User: My target is a bacterial transketolase C-terminal domain-containing protein, possibly just one domain of it. How does the starting minibinder sit on it?

Target: MLTEGGEPLHAGDYQFKPGCDEIVREGDAGWIVSFGDMLHRCLHVVETLRTEGISVGLVNKPTLNTVDDDVIVQLGTSPFILVVESLNQRTGLGIRYGTWLLERGLTPRYAHMGTTRPGNCGQAEQIPHQGLAPADIEAKVRAMLAL

Starting design: SYKMQLIKLYKFLKKHPKKPIKAAYIINRYIWKNRKNPKPRRIFKRLRKLVYKAIKTKKPSTVRRVLRKIKKYIKAA

Predicted complex (target, then binder):
Amino acid sequence: MLTEGGEPLHAGDYQFKPGCDEIVREGDAGWIVSFGDMLHRCLHVVETLRTEGISVGLVNKPTLNTVDDDVIVQLGTSPFILVVESLNQRTGLGIRYGTWLLERGLTPRYAHMGTTRPGNCGQAEQIPHQGLAPADIEAKVRAMLAL
Amino acid sequence: SYKMQLIKLYKFLKKHPKKPIKAAYIINRYIWKNRKNPKPRRIFKRLRKLVYKAIKTKKPSTVRRVLRKIKKYIKAA
């Protein structure tokens, strides 16, 4: 997976393991879970907050229909989880992940962001129209931090 | 002080040995409160790992192991 500028998200040592989530950045304040085309936007937000001394973690969840039990317990006992995706907010990962948390008795502060408006999915131009630009993600994370 | 945080965590988990999830929430709060103090942050992260095992296994013996470890840290603090 590449950053917005075309750089690899991990400098050559990422190894995909089916059913395993990847902790991209550790954090004490809360966690973002993302995948695909939204991961680099979330990483930008995480790095920006880190320059301010705010340590928010980031998880890449490449397999959307499975649960990494170790990761979900780690995140689910944290102050908050925010799922960020370019899939439809009403049907995407955020709906599933919330269900998986509740089934396990895990009750962090929880929110999710996905697409809500008609448009072409997956194109970079559509991301700002959907309210999923890095600034939108940062604003949501800051709201979660304030709770 | 982190010694008082350890004592509070110990008392909670001893009173509620079937609530390791809540103990993990408490530990994560203490990790945040000690974010600028490497020693207590490391201690709580080690305790968190043991509590995650208690959550996963649901075995009373893993909770007792957490309690023993907390007591050792209290004595050393």
């Amino acid at each position: 997976m590449l950053t917005e500028g075309g750089e690899p998200l991990h400098a050559g040592d990422y190894q995909f393991k089916p059913g395993c989530d990847e902790i991209v950045r550790e954090g004490d304040a809360g966690w973002i879970v993302s995948f695909g085309d939204m991961l680099h936007r979330c990483l930008h937000v995480v790095e920006t907050l880190r320059t301010e001394g705010i340590s928010v973690g980031l998880v890449n969840k490449p397999t959307l229909n499975t649960v990494d039990d170790d990761v979900i317990v780690q995140l689910g006992t944290s102050p908050f989880i925010l799922v960020v995706e370019s899939l439809n907010q009403r049907t995407g990962l955020g709906i599933r992940y919330g269900t998986w948390l509740l089934e396990r008795g895990l009750t962090p502060r929880y929110a999710h962001m996905g697409t809500t408006r008609p448009g072409n999915c997956g194109q970079a131009e559509q991301i700002p129209h959907q309210g999923l630009a890095p600034a939108d993600i940062e604003a949501k994370v800051r709201a979660m931090l304030a709770l | 002080s982190y010694k008082m945080q350890l004592i509070k965590l110990y008392k909670f988990l001893k009173k509620h040995p079937k609530k390791p999830i809540k103990a993990a929430y408490i530990i994560n709060r203490y990790i945040w409160k000690n974010r600028k103090n490497p020693k207590p942050r490391r201690i709580f992260k080690r305790l968190r790992k043991l509590v995650y095992k208690a959550i996963k296994t649901k075995k009373p013996s893993t909770v007792r192991r957490v309690l023993r470890k907390i007591k050792k840290y209290i004595k050393a603090a």

Expert: The structures and binding effects discussed here are all computed, not measured. The binder docks through helices 2 and 3. From helix 2, I21, A24, Y25 and N28 meet the target around T77 and L106, while I31 and W32 cover its D28 and A29 loop. From helix 3, Y52 and I55 rest on the target helix bearing V73, and R41 and K56 form salt bridges with target D28 and D70, respectively.

User: The first mutant has A to K at position 76, in helix 4, where alanine makes no lasting target contact. Assess whether this damages binding.

Expert: It doesn't; predicted binding is stable. The lysine also stays clear of the target, which may explain why. The starting design remains the incumbent, our best so far.

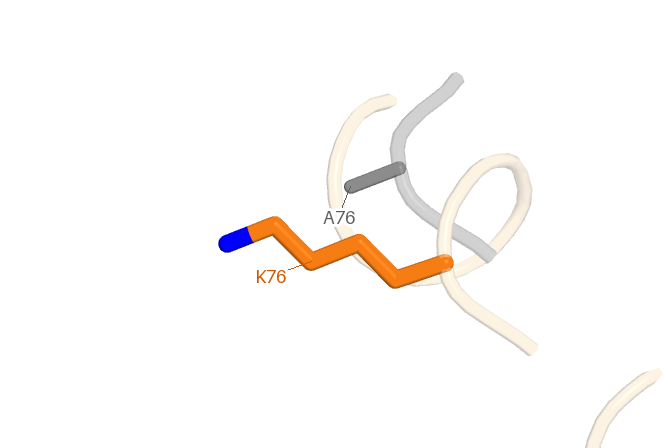
A to K at binder position 76, with the old side chain gray, the new one orange and no target residue (blue in these close-ups) near enough to draw. Each close-up shows one of several predicted models, with close polar atoms joined by dashes; the text goes by what most predictions agree on, which may be fewer bonds.

User: Should I expect R to E at position 41, replacing the arginine paired with target D28, to boost binding?

Expert: No, expect a decline. The mutant has no reliable docked position. Glutamate probably turns attraction into repulsion by putting a negative charge near the aspartate.

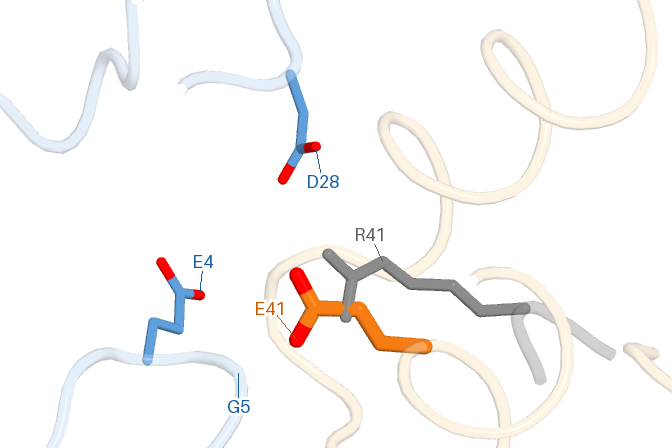
R to E at position 41, with target E4, G5 and D28.

User: Binder Y52 lies against target V73 and Q74. Would Y to W at position 52 help or hurt?

Expert: Neither, really, by prediction, so the incumbent stays. Tryptophan keeps that packing and hydrogen-bonds to target T77, while binder N28 loses a hydrogen bond to the same threonine. The gain and loss may cancel.

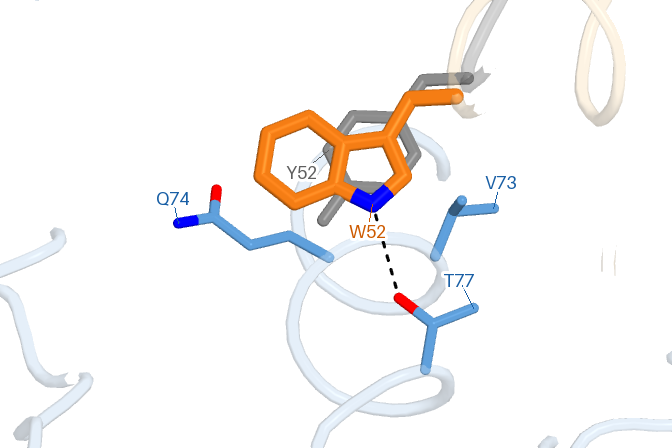
Y to W at position 52, with target V73, Q74 and T77.

User: Binder Y25 hydrogen-bonds to the backbone of target G76 and T107 and packs against T77 and T107. Assess whether Y to L at position 25 damages binding.

Expert: It does; predicted binding suffers, and the binder's placement becomes uncertain. A purely hydrophobic side chain may be a poor neighbor for these polar backbone groups.

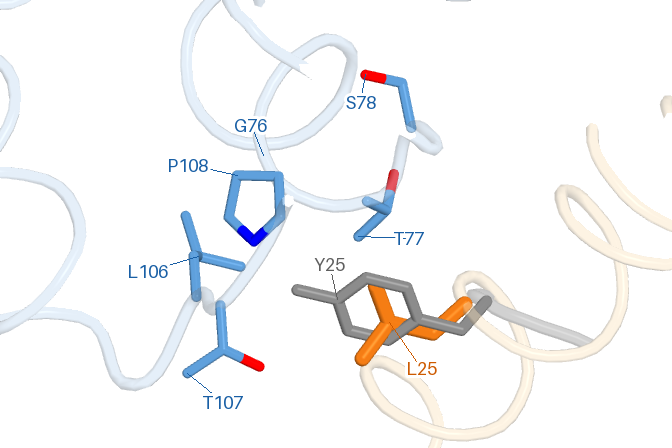
Y to L at position 25, with target G76, T77, L106 and T107.

User: Should I expect a boost from I to A at position 21, where isoleucine leans on target L106?

Expert: No, a decline is expected, with no dependable binding arrangement. Alanine is probably too short to reach the leucine and shield it from water.

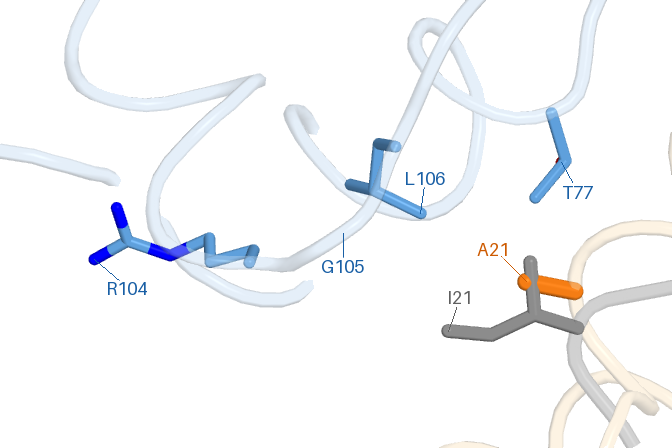
I to A at position 21, with target T77, G105 and L106.

User: Binder K45, in helix 3, only grazes target D28. Would K to H at position 45 help or hurt?

Expert: Hurt, the prediction says, leaving the docking unresolved. Histidine is shorter and mostly neutral, so the lysine's charge may matter more than its faint contact suggests.

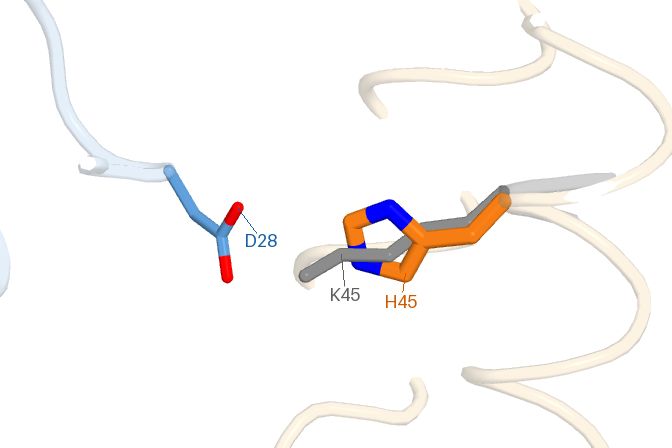
K to H at position 45, with target D28.

User: This mutant combines I to Y at position 21 with N to T at position 28. The isoleucine touches target L106, and the asparagine hydrogen-bonds to target T77, backbone included. Assess whether the pair damages binding.

Expert: It does; modelled binding is weaker, and no trustworthy complex emerges. Tyrosine could be too bulky, or threonine too short to keep the hydrogen bonds, but their effects can't be separated.

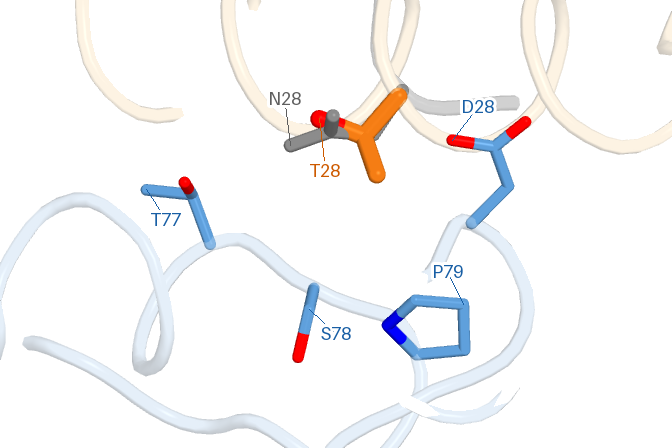
N to T at position 28, with the mutant laid onto the earlier design's pose beside target D28, T77, S78 and P79.

User: Binder A24 sits against target T77. Should I expect A to Q at position 24 to boost binding?

Expert: No, expect a decline. The binder finds no convincing seat on the target. Where a methyl group already touches the threonine, there is probably little room for more.

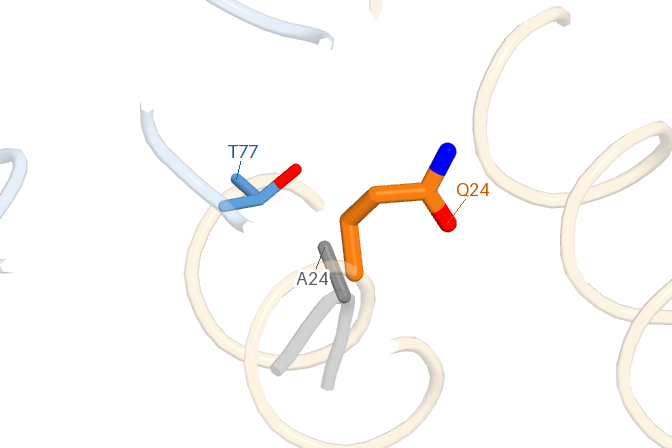
A to Q at position 24, with target T77.

User: Back to the salt bridge between binder R41 and target D28. Would R to H at position 41 help or hurt?

Expert: Neither, really; predicted binding holds, and the incumbent stays. Histidine hydrogen-bonds to D28 instead. Considering the glutamate result, this position seems to tolerate losing its positive charge but not gaining a negative one.

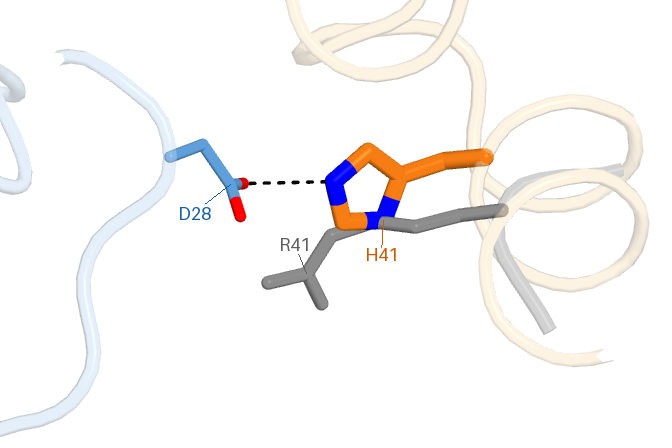
R to H at position 41, with target D28.

User: Assess whether Y to T at position 25 damages binding. It removes the tyrosine that packs on target T77 and T107 and bonds to the G76 and T107 backbone.

Expert: It doesn't; predicted binding improves greatly, and this mutant becomes the incumbent. T25 merely brushes target T77, while binder Y52 gains a hydrogen bond to that residue. Tyrosine's contacts are evidently dispensable. A small polar side chain may let the helices settle better, which the larger, greasier leucine would not.

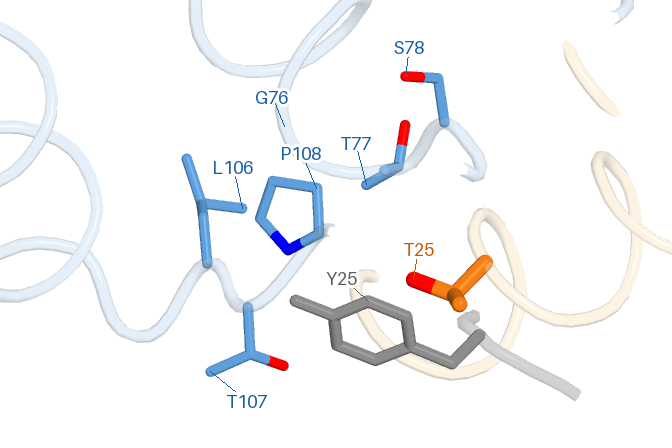
Y to T at position 25, with target G76, T77, L106 and T107.

User: Working from that incumbent, should I expect a boost from K to H at position 56, whose lysine pairs with target D70?

Expert: No, a decline is predicted. Histidine hydrogen-bonds to D70 and packs against both it and target V73, but these contacts apparently don't make up for the lost salt bridge.

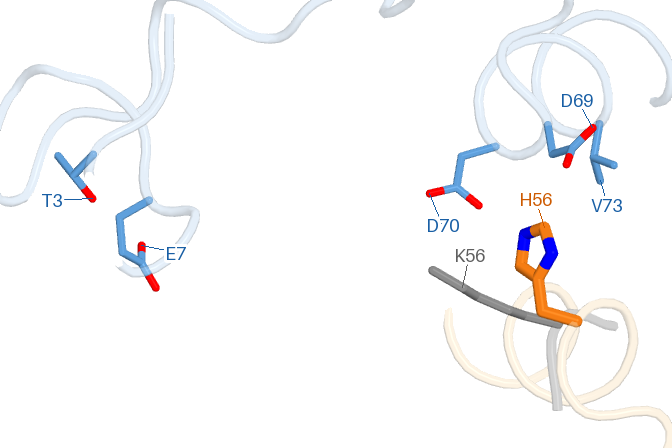
K to H at position 56, with target D69, D70 and V73.

User: In the incumbent, K45 forms a salt bridge with target D28, and K53 has no regular target partner. Would K to M at position 45 plus K to L at position 53 help or hurt?

Expert: Hurt, according to the prediction. Neither new side chain holds a target contact. Losing the salt bridge is a plausible cause, consistent with the histidine result at 45, though the substitution at 53 may contribute.

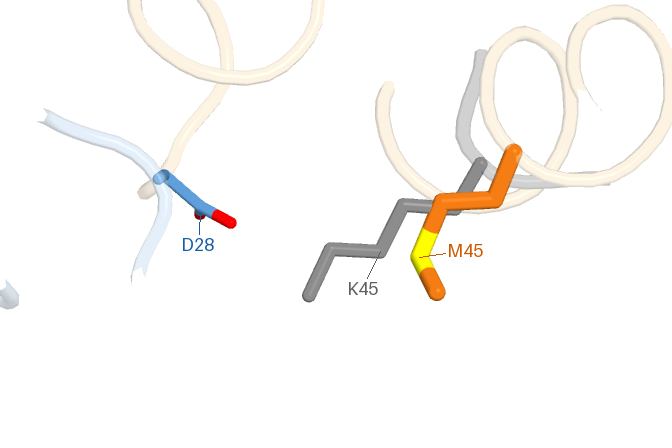
K to M at position 45, with target D28.

User: Binder P20, in helix 2, makes no persistent target contact, and R41 still pairs with target D28. Assess whether P to L at position 20 plus R to Q at position 41 damages binding.

Expert: It doesn't; computed binding improves, making this the incumbent. L20 stays off the target, Q41 hydrogen-bonds to D28, and binder I21 now also reaches target T77. Replacing proline may adjust the helix, and glutamine fits the apparent tolerance for neutral polar residues at 41, but neither can be credited alone.

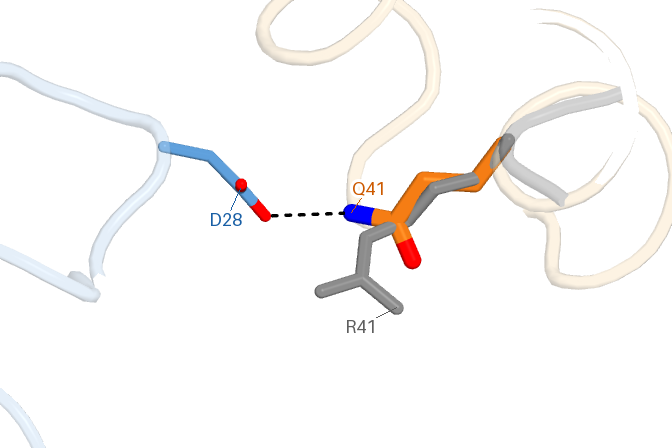
R to Q at position 41, with target D28.

User: Binder A76 still sits clear of the target. Should I expect A to K at position 76 to boost binding in this incumbent?

Expert: Yes, a boost is likely, and the mutant takes over as incumbent. K76 itself has no stable target contact. Elsewhere, binder K56 adds packing against target D70, and Q41 loses its hydrogen bond to target D28. These shifts don't clearly explain the gain, and the same substitution is neutral in the starting design.

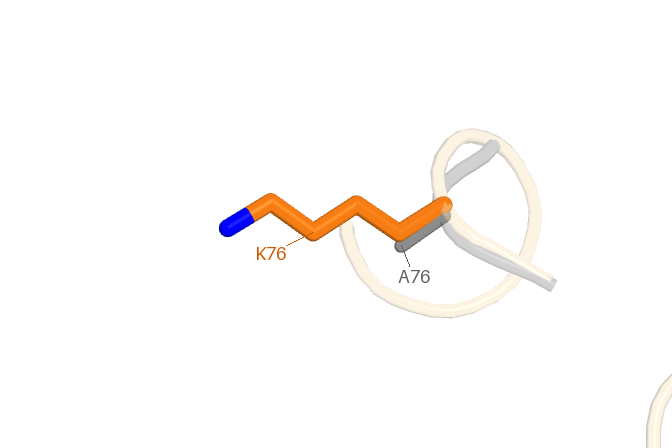
A to K at position 76, with the previous binder laid onto the mutant's pose and no target residue close enough to draw.

User: Binder I21 now touches target T77 and L106. Would I to L at position 21 help or hurt?

Expert: Neither, really, in the prediction, so isoleucine stays. Leucine lets go of T77 but keeps L106. Set beside the alanine result, this suggests that what counts is enough hydrophobic bulk to reach L106.

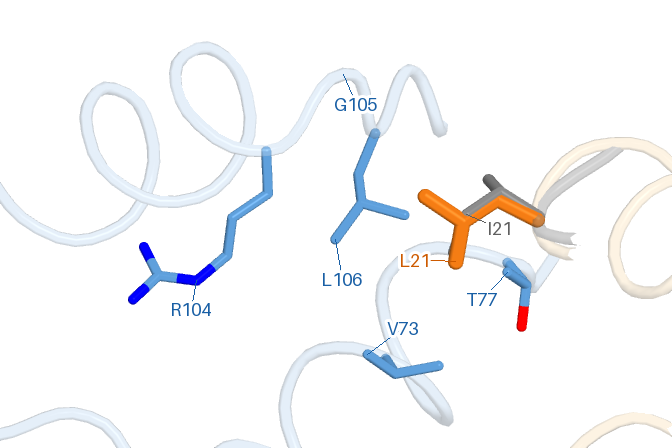
I to L at position 21, with target T77, G105 and L106.

User: Assess whether A to V at position 24, where alanine still rests on target T77, damages binding.

Expert: It does; predicted binding suffers badly, and the binder can't be placed with any certainty. Valine branches right beside the backbone and probably crowds T77. As with glutamine, the space seems too tight.

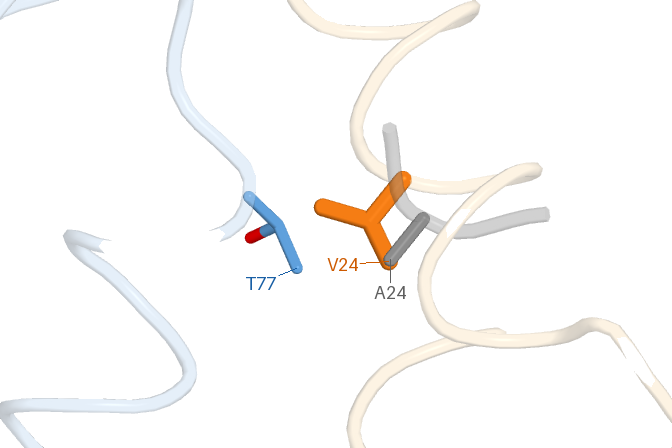
A to V at position 24, with target T77.

User: The incumbent's W32 covers target D28, A29 and I54. Should I expect W to N at position 32 to boost binding?

Expert: No, expect a steep decline. Asparagine keeps only the contact with A29. A small polar side chain probably can't replace the broad ring that spans these target loops.

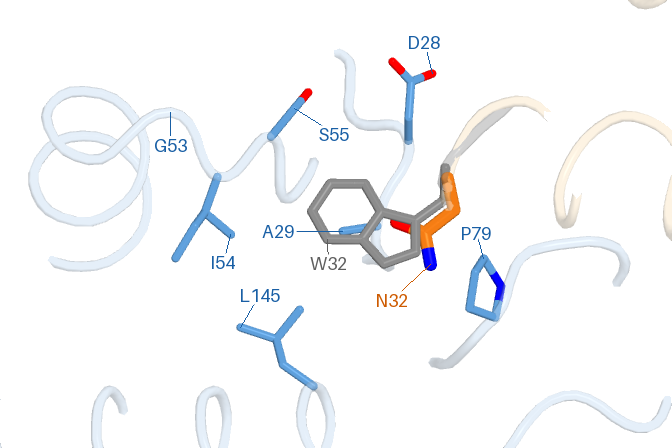
W to N at position 32, with target D28, A29 and I54.

User: Binder I31 packs against target D28. Would I to L at position 31 help or hurt?

Expert: Hurt, and by a wide predicted margin. L31 has no sustained target contact, and binder I21 slips off target T77. The two side chains are the same size, so isoleucine's branching pattern probably provides the fit.

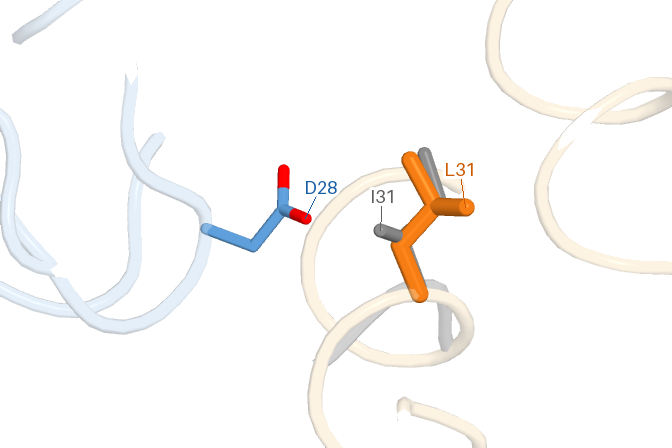
I to L at position 31, with target D28.

User: Which design comes out best, and what does this target want?

Expert: The best carries Y to T at position 25, P to L at position 20, R to Q at position 41 and A to K at position 76. It is predicted to bind far better than the start, with a confidently modelled interface.

Final design: SYKMQLIKLYKFLKKHPKKLIKAATIINRYIWKNRKNPKPQRIFKRLRKLVYKAIKTKKPSTVRRVLRKIKKYIKKA

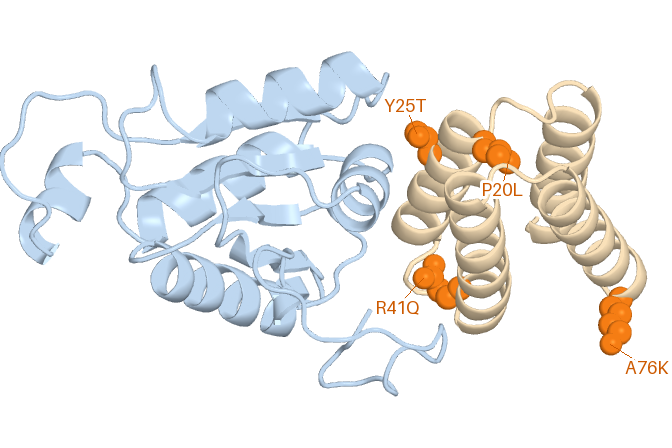
The final complex, with the target pale blue, the binder pale orange and side chains that differ from the start as orange spheres.

The predictions favor a close fit along binder helix 2: a medium aliphatic residue at 21 against target L106, tiny alanine at 24 against T77, and small, polar threonine at 25. At the target's D28 and A29 loop, they favor isoleucine at 31 and a broad tryptophan at 32. Binder N28 hydrogen-bonds to target T77, though it is never varied alone.

On helix 3, they favor lysines at 45 and 56 to pair with target D28 and D70. Either tyrosine or tryptophan serves at 52 over target V73 and Q74, alongside the unvaried binder I55, and 41 accepts a neutral polar residue.

They argue against an acid at 41, a larger residue at 24, leucine at 25 or 31, shrinking 21 or 32, and removing the positive charge at 45 or 56.